# Binder mutations against a DUF2007 domain-containing protein

The target was a DUF2007 domain-containing protein from Armatimonadota.

Target sequence: MRWRILGAEERSRIGQFVAVAVAGDDMTATLVRDYLRTHGVAANFPPVTYIFRVIPEGTHIWVHYDDEADALGLLRQLEMEWYTES

Starting binder sequence: SPRELARRILDLIKSKGLTPEDLERIAREFAERGLELEAKKMAEIANAVRDLRALGLSEEEFDRQLAFDIEFFLYEMSEEEIERIIEVLRRQ

A model of the two together, with the target as the first chain:
């Protein structure tokens, strides 16, 4: 399963939402989203039929703009936990 | 504003005690009327309620996340479409 944190120039905005990560499949997107949710950051990604789903990079995970910094901090912690397991 | 409209929808769902099954019924009613976007969004809200219940969130956390999801889903909807959802929810 594959996902990554979006760099500053990749963190596009739609209304009050900002994209913070991209996941290669919906199962991985669910895990990343729910990590944010259970750590106090509201988050979602579009379903397959949603109009702002990005192809070919996979699906973006969105948070409110005001939560961007908190989300990035949590995602950096998740990234360390995810990639240090064998 | 979209945030205020999303909060109204959340408040109606809570005050009417609507279950995911109720929201799916409402989605089918919209589909029978040919209101396909409203139907799709009601079904997405039903799914969001189910997904959030699985996380064991506090009531405050649940409400915050569901309000986010509703606002997120409303993004592509017109004000008229959103008002149709609100009207139907009021009548429940």
């Amino acid at each position: 399963m594959r996902w990554r944190i979006l760099g500053a120039e990749e963190r596009s905005r739609i209304g009050q939402f900002v994209a913070v990560a991209v996941a290669g499949d919906d199962m991985t997107a669910t895990l990343v989203r729910d990590y944010l949710r259970t750590h106090g950051v509201a988050a979602n990604f579009p379903p397959v039929t949603y109009i702002f789903r990005v192809i070919p990079e996979g699906t973006h995970i969105w948070v409110h703009y005001d939560d961007e910094a908190d989300a990035l901090g949590l995602l950096r912690q998740l990234e360390m936990e995810w990639y240090t397991e064998s | 504003s979209p945030r205020e409209l999303a909060r109204r929808i959340l408040d109606l769902i809570k005050s009417k005690g609507l279950t995911p099954e109720d929201l799916e019924r409402i989605a089918r009613e919209f589909a029978e009327r040919g209101l396909e976007l409203e139907a799709k969004k009601m079904a997405e809200i039903a799914n969001a309620v189910r997904d959030l219940r699985a996380l064991g969130l506090s009531e405050e956390e649940f409400d915050r996340q569901l309000a986010f999801d509703i606002e997120f889903f409303l993004y592509e909807m017109s004000e008229e479409e959103i008002e149709r959802i609100i009207e139907v929810l009021r009548r429940q």

All structures and outcomes described here came from computation, and none was measured.

## Binder helix 3 and the phenylalanines of helix 4

Round 1 introduced K40→L into helix 3 of the starting design, the first baseline, and did not alter predicted binding. The lysine had only grazed the target's T49 and Y50, and the leucine grazed T49 alone, while binder E44 gained contact with target P47. Such light contact probably made the charge dispensable, and the baseline was kept.

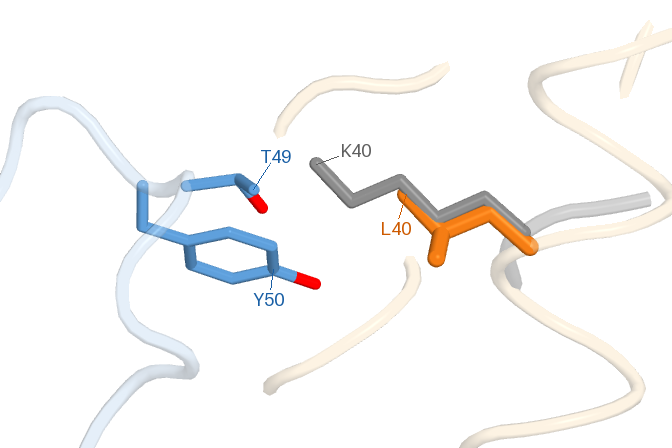
K40→L beside target T49 and Y50, with the old side chain in gray, the new one in orange and target residues in blue. Here and below, any dashes link polar atoms that lie close in one sampled model; some don't hold up in repeat predictions, and the text doesn't count them.

With L52→Y, also in helix 3, binding in round 2 was expected to fall far below the baseline. Leucine had rested against target R37, and tyrosine did the same while adding a hydrogen bond. However, binder L55 lost target D34 and R37, and binder F72 lost target P46. The larger ring may have disturbed more packing than its hydrogen bond could repay.

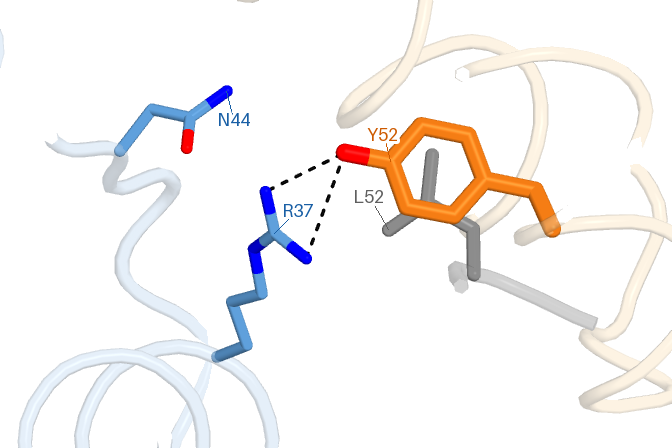
L52→Y with target R37 and N44.

According to the prediction, F68→D and F73→E in round 3 made the binder much worse at holding the target. From helix 4, F68 had lain against the target's F17, A42, A43, N44, V63 and H64. Aspartate retained only A42 and brought a negative charge near target D67. Position 73 touched the target only lightly in either form. Lost aromatic packing and charge repulsion at position 68 were plausible causes, although the mutations were not separated.

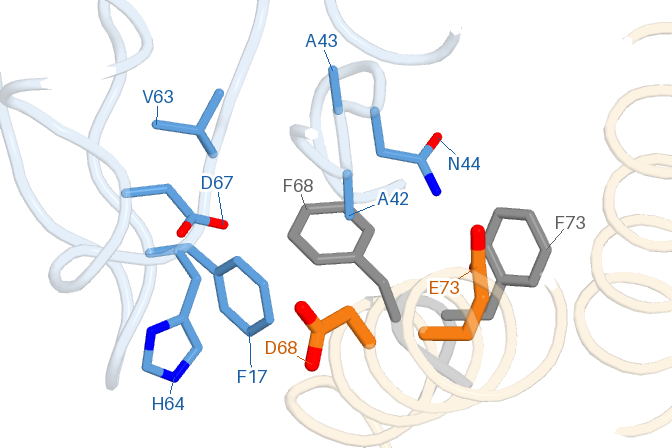
F68→D and F73→E with target residues including F17, A42, H64 and D67.

Checked in silico in round 4, D51→N with F72→Q looked like a large downgrade. Binder D51, in helix 3, had merely brushed target R33, and asparagine made no stable contact. Binder F72, in helix 4, had nestled among the target's F17, N44, F45, P46, F52 and W62. Glutamine touched F17, P47 and W62 and hydrogen-bonded to the F45 backbone, but a polar amide probably suited this largely hydrophobic site less well than a ring.

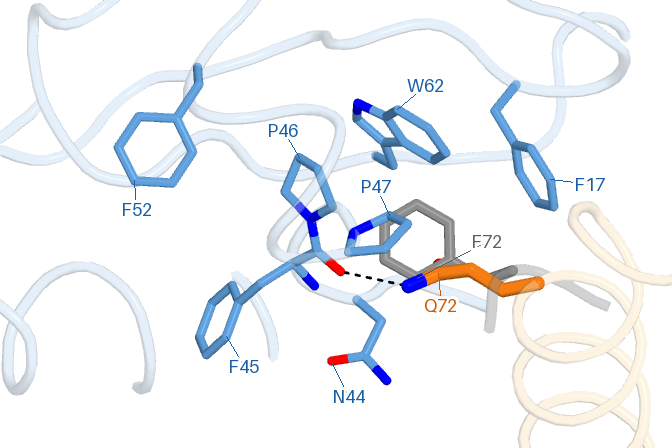
F72→Q among target F17, F45, P46, F52 and W62.

## The end of helix 4 and the face of helix 3

Swapped into the baseline in round 5, L74→E left modelled binding about the same. Neither side chain at this helix 4 position made lasting contact with the target, which may explain why the charge was tolerated.

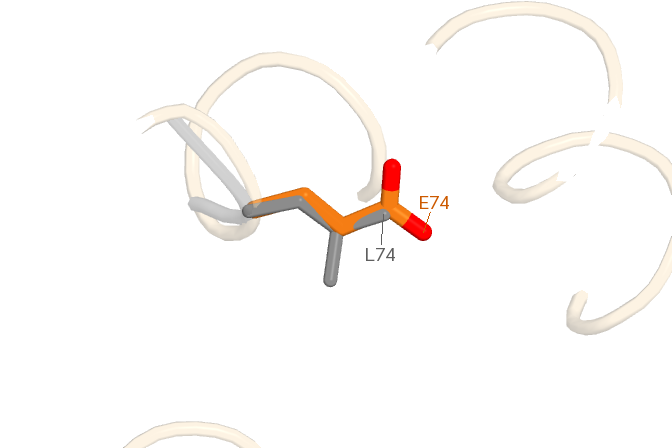
L74→E, with no target residue close enough to be shown.

In round 6, D51→N with L52→A was expected to keep binding level with the baseline. The asparagine brushed target R33 and R37, while alanine gave up the leucine's packing on R37. Position 52 thus seemed to accept a smaller side chain more readily than a larger one. The tolerance of D51→N here also pointed toward F72→Q as the likelier problem in round 4.

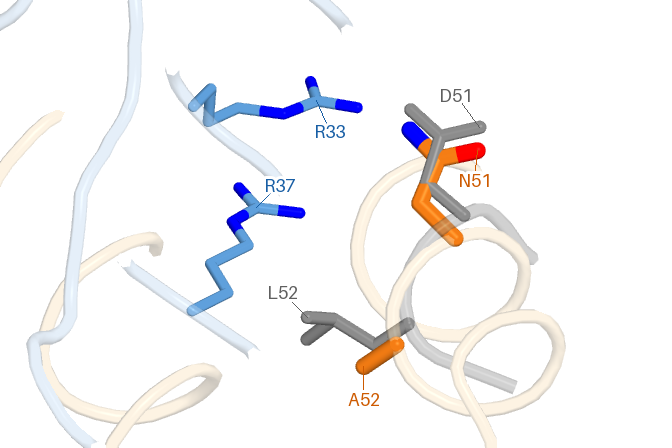
D51→N and L52→A near target R33 and R37.

The prediction for round 7 found that E76→K made the binder no better or worse at holding the target. In the loop after helix 4, the glutamate had leaned on target I51, whereas lysine only skimmed target F52. Neither formed a salt bridge, so the sign of the charge probably mattered little. The starting design remained the baseline.

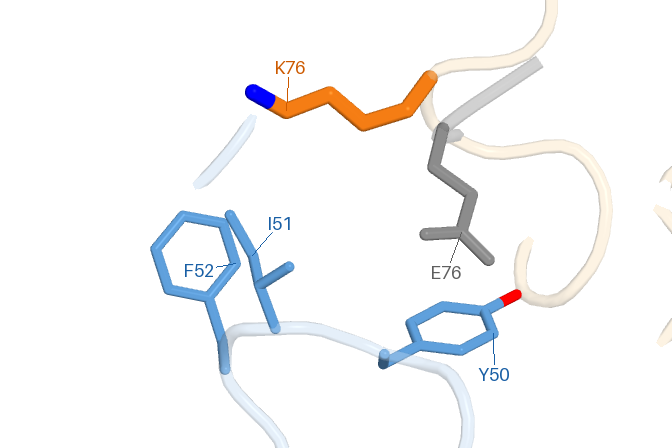
E76→K near target Y50, I51 and F52.

Evaluated computationally in round 8, K41→A in helix 3 looked like an upgrade and became the new baseline. Alanine made no stable target contact, so the lysine's hydrogen bond to target Y50 disappeared. Binder E44 gained packing on target P47, but that had also happened without benefit in round 1. The contacts therefore did not explain the gain, although alanine's preference for helices may have contributed.

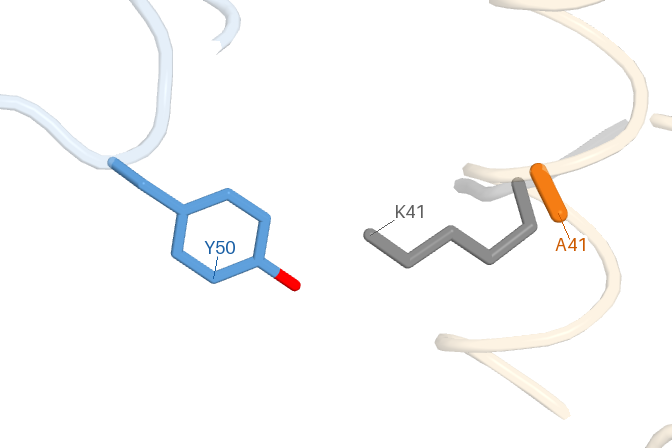
K41→A beside target Y50.

## Helix 4 and the loop leading into it

Placed in the K41→A baseline in round 9, D69→W severely impaired predicted binding. This helix 4 aspartate had formed a salt bridge with target R37 and a hydrogen bond with target N44. The tryptophan variant could not be positioned reliably on the target. A bulky, uncharged ring presumably could neither fit the site nor replace its polar pairing.

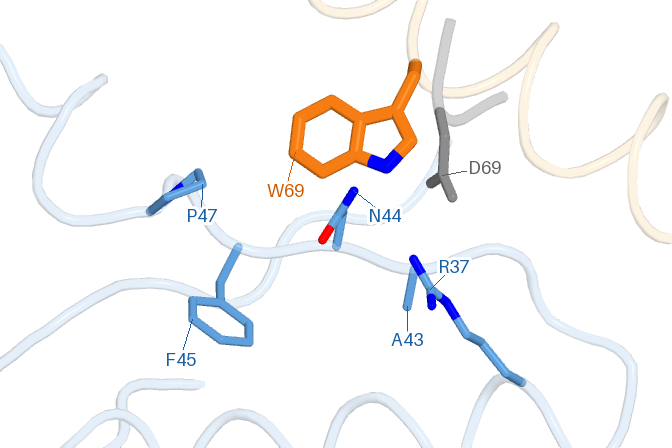
D69→W with target residues including R37 and N44.

With Q65→H in round 10, binding was expected to match the baseline. Like the glutamine in helix 4, histidine hydrogen-bonded to the backbone of target R37 and lay against R37 and A42. Another polar side chain of moderate size apparently filled the same role.

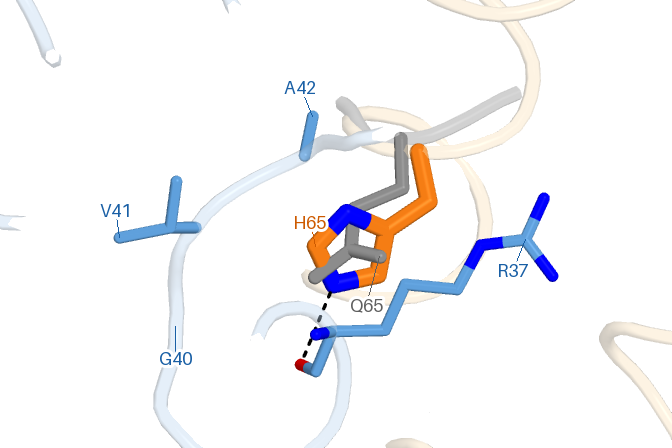
Q65→H with target R37, G40, V41 and A42.

By the prediction, Y75→S in round 11 left the binder's hold on the target essentially unchanged. Near the end of helix 4, the tyrosine had rested on target I14, while serine just reached target F17. Unlike the rings at positions 68 and 72, this one appeared to contribute little.

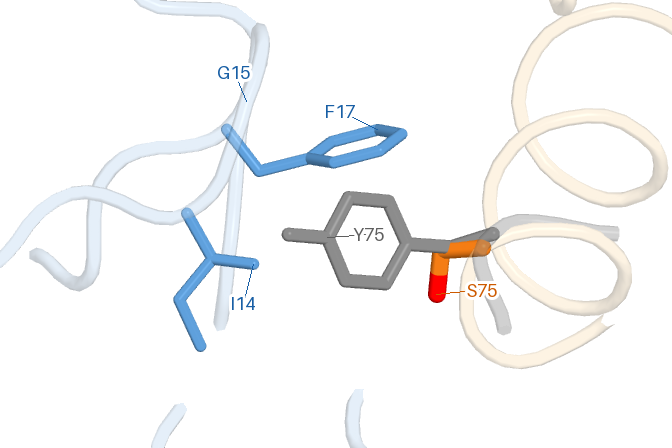
Y75→S near target I14, G15 and F17.

Assessed in silico in round 12, L57→T looked like a downgrade and was not kept. This leucine, in the loop between helices 3 and 4, had only grazed target R37 and T38, and threonine had no persistent contact. So small a change in contacts hardly explained the result; leucine may instead have supported the loop's shape.

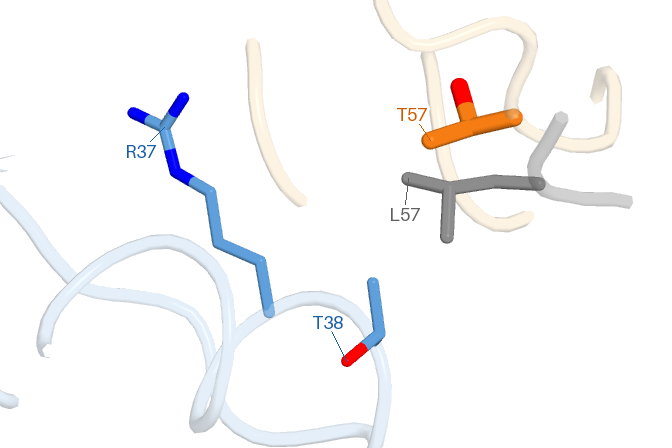
L57→T near target R37 and T38.

## Helices 3 and 4 across the target surface

Introduced together in round 13, L55→K and F68→D greatly weakened modelled binding, leaving no dependable arrangement of the complex. From helix 3, L55 had covered the target's D34, R37 and T38, and a lysine there might have been repelled by R37. Aspartate again replaced the broadly packed F68 ring. Both F68→D variants fared badly, but each carried another mutation that could have shared the blame.

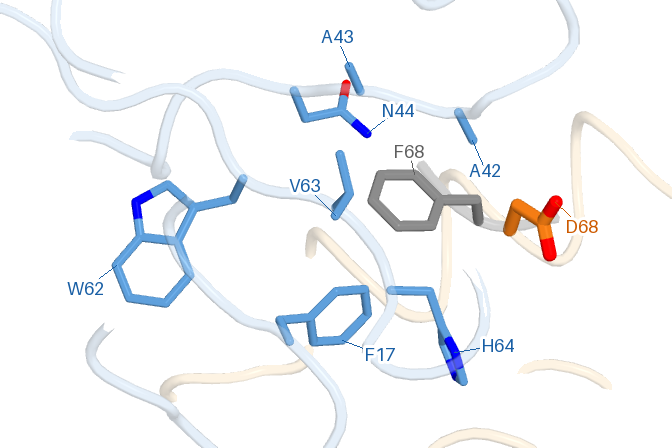
F68→D with target residues including F17, A42, V63 and H64.

For Q65→W with F72→V in round 14, binding was expected to drop far below the baseline. Tryptophan still lay against target R37 and A42 but lacked the backbone hydrogen bond shared by glutamine and histidine. Valine touched target F17, P47 and W62 but lost N44, F45 and P46, suggesting that a small hydrophobic group could not fill the phenylalanine's site. Either mutation could have been responsible.

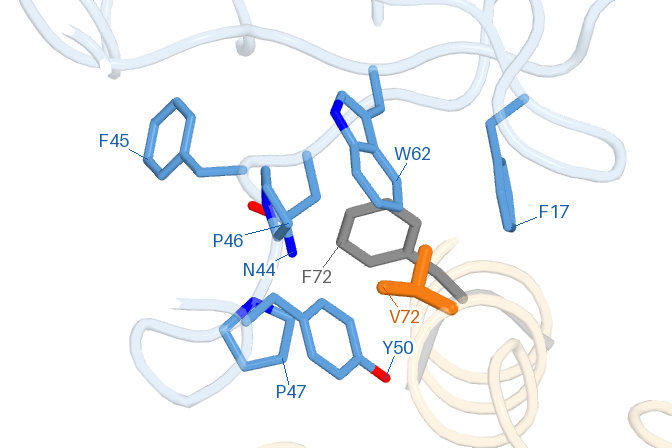
F72→V among target F17, N44, F45, P46, P47 and W62.

In round 15, E44→I and Q65→W were predicted to make the binder far worse at holding the target. In helix 3, isoleucine contacted target Y50 where glutamate had contacted P47. Tryptophan again missed the backbone hydrogen bond to target R37, while binder L52 lost R37 and binder L55 lost D34 and R37. Its bulk may have pushed helix 3 off the target's helix, though it was never tested alone.

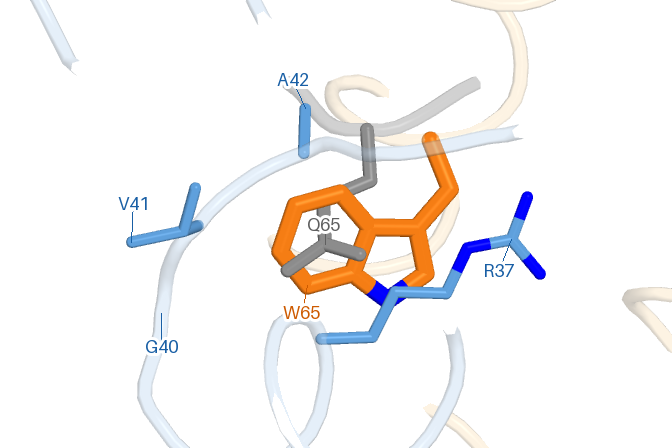
Q65→W with target R37, G40, V41 and A42.

Checked computationally in round 16, E44→D with L57→Y looked like a major downgrade. The shorter acid traded packing on target P47 for a hydrogen bond to Y50, and the tyrosine only brushed target R37. Binder L52 and L55 lost the same contacts as in round 15. Every variant at positions 44 and 57 that replaced the original residue had scored below the baseline, so neither mutation could be singled out.

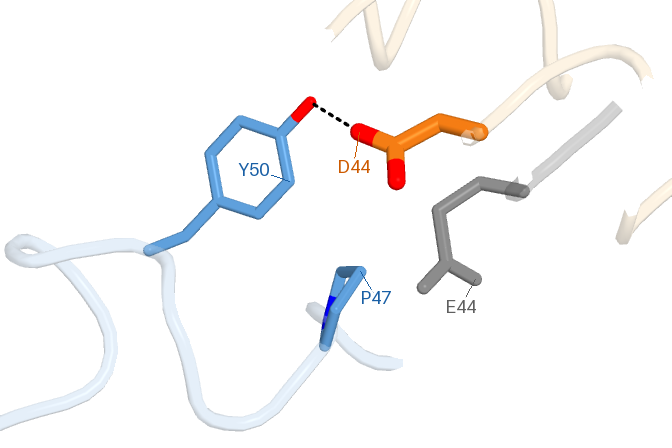
E44→D beside target P47 and Y50.

Added to the baseline in round 17, E71→A and Y75→V in helix 4 boosted predicted binding and were kept. Binder E71 had touched target F17 and hydrogen-bonded to H64, whereas alanine only skimmed Q16 and F17. Valine packed against target F17 and F52 in place of the tyrosine's I14 contact, and binder F68 lost target N44. A compact hydrophobic group may have suited those aromatic rings, which serine had scarcely reached, but the gain belonged to the pair of mutations.

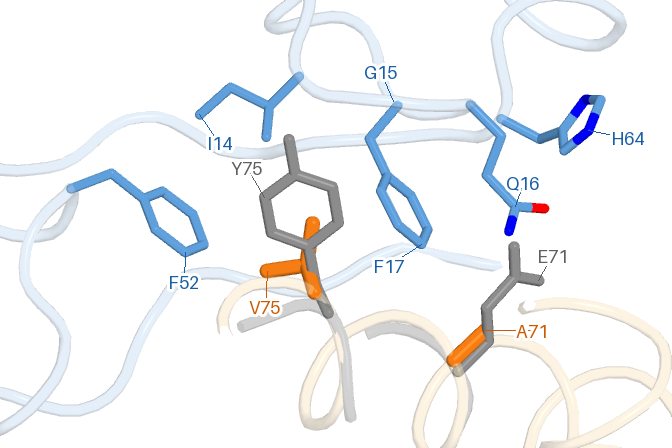
E71→A and Y75→V with target residues including I14, F17, F52 and H64.

## The resulting interface and the target's preferences

The best design carried K41→A, E71→A and Y75→V. Its predicted binding was far better than that of the starting design, and its interface was modelled with confidence.

Final binder sequence: SPRELARRILDLIKSKGLTPEDLERIAREFAERGLELEAKAMAEIANAVRDLRALGLSEEEFDRQLAFDIAFFLVEMSEEEIERIIEVLRRQ

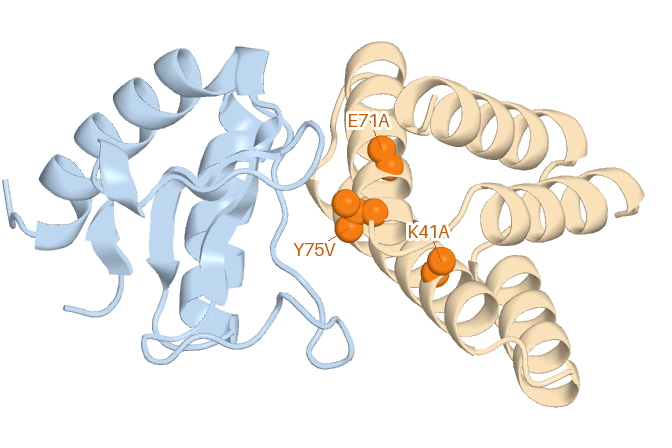
The whole final complex, with the target in pale blue, the binder in pale orange and side chains that differ from the start as orange spheres.

The predictions favored an interface carried by binder helix 4. Phenylalanine at position 68 covered the target's F17, A42, A43, V63 and H64, and phenylalanine at 72 filled the site around F45, P46, F52 and W62. Binder D69 supplied a small acid for target R37 and N44, while position 65 accepted glutamine or histidine, both able to hydrogen-bond to the R37 backbone. The best design also kept binder L55 against target D34, R37 and T38, with L57 in the nearby loop and E44 against target P47.

Around this core, the predictions favored alanine at binder position 41 and the combination of alanine at 71 with valine at 75. Positions 40, 51, 74 and 76 tolerated the substitutions tried, and 52 tolerated alanine. The predictions argued against large rings at 52 and 69 and threonine at 57. With less certainty, because these came only in pairs, they also disfavored tryptophan at 65, an acid at 68, and glutamine or valine at 72. New hydrogen bonds did not rescue variants that lost packing, so preserving the fit of the core appeared to matter most.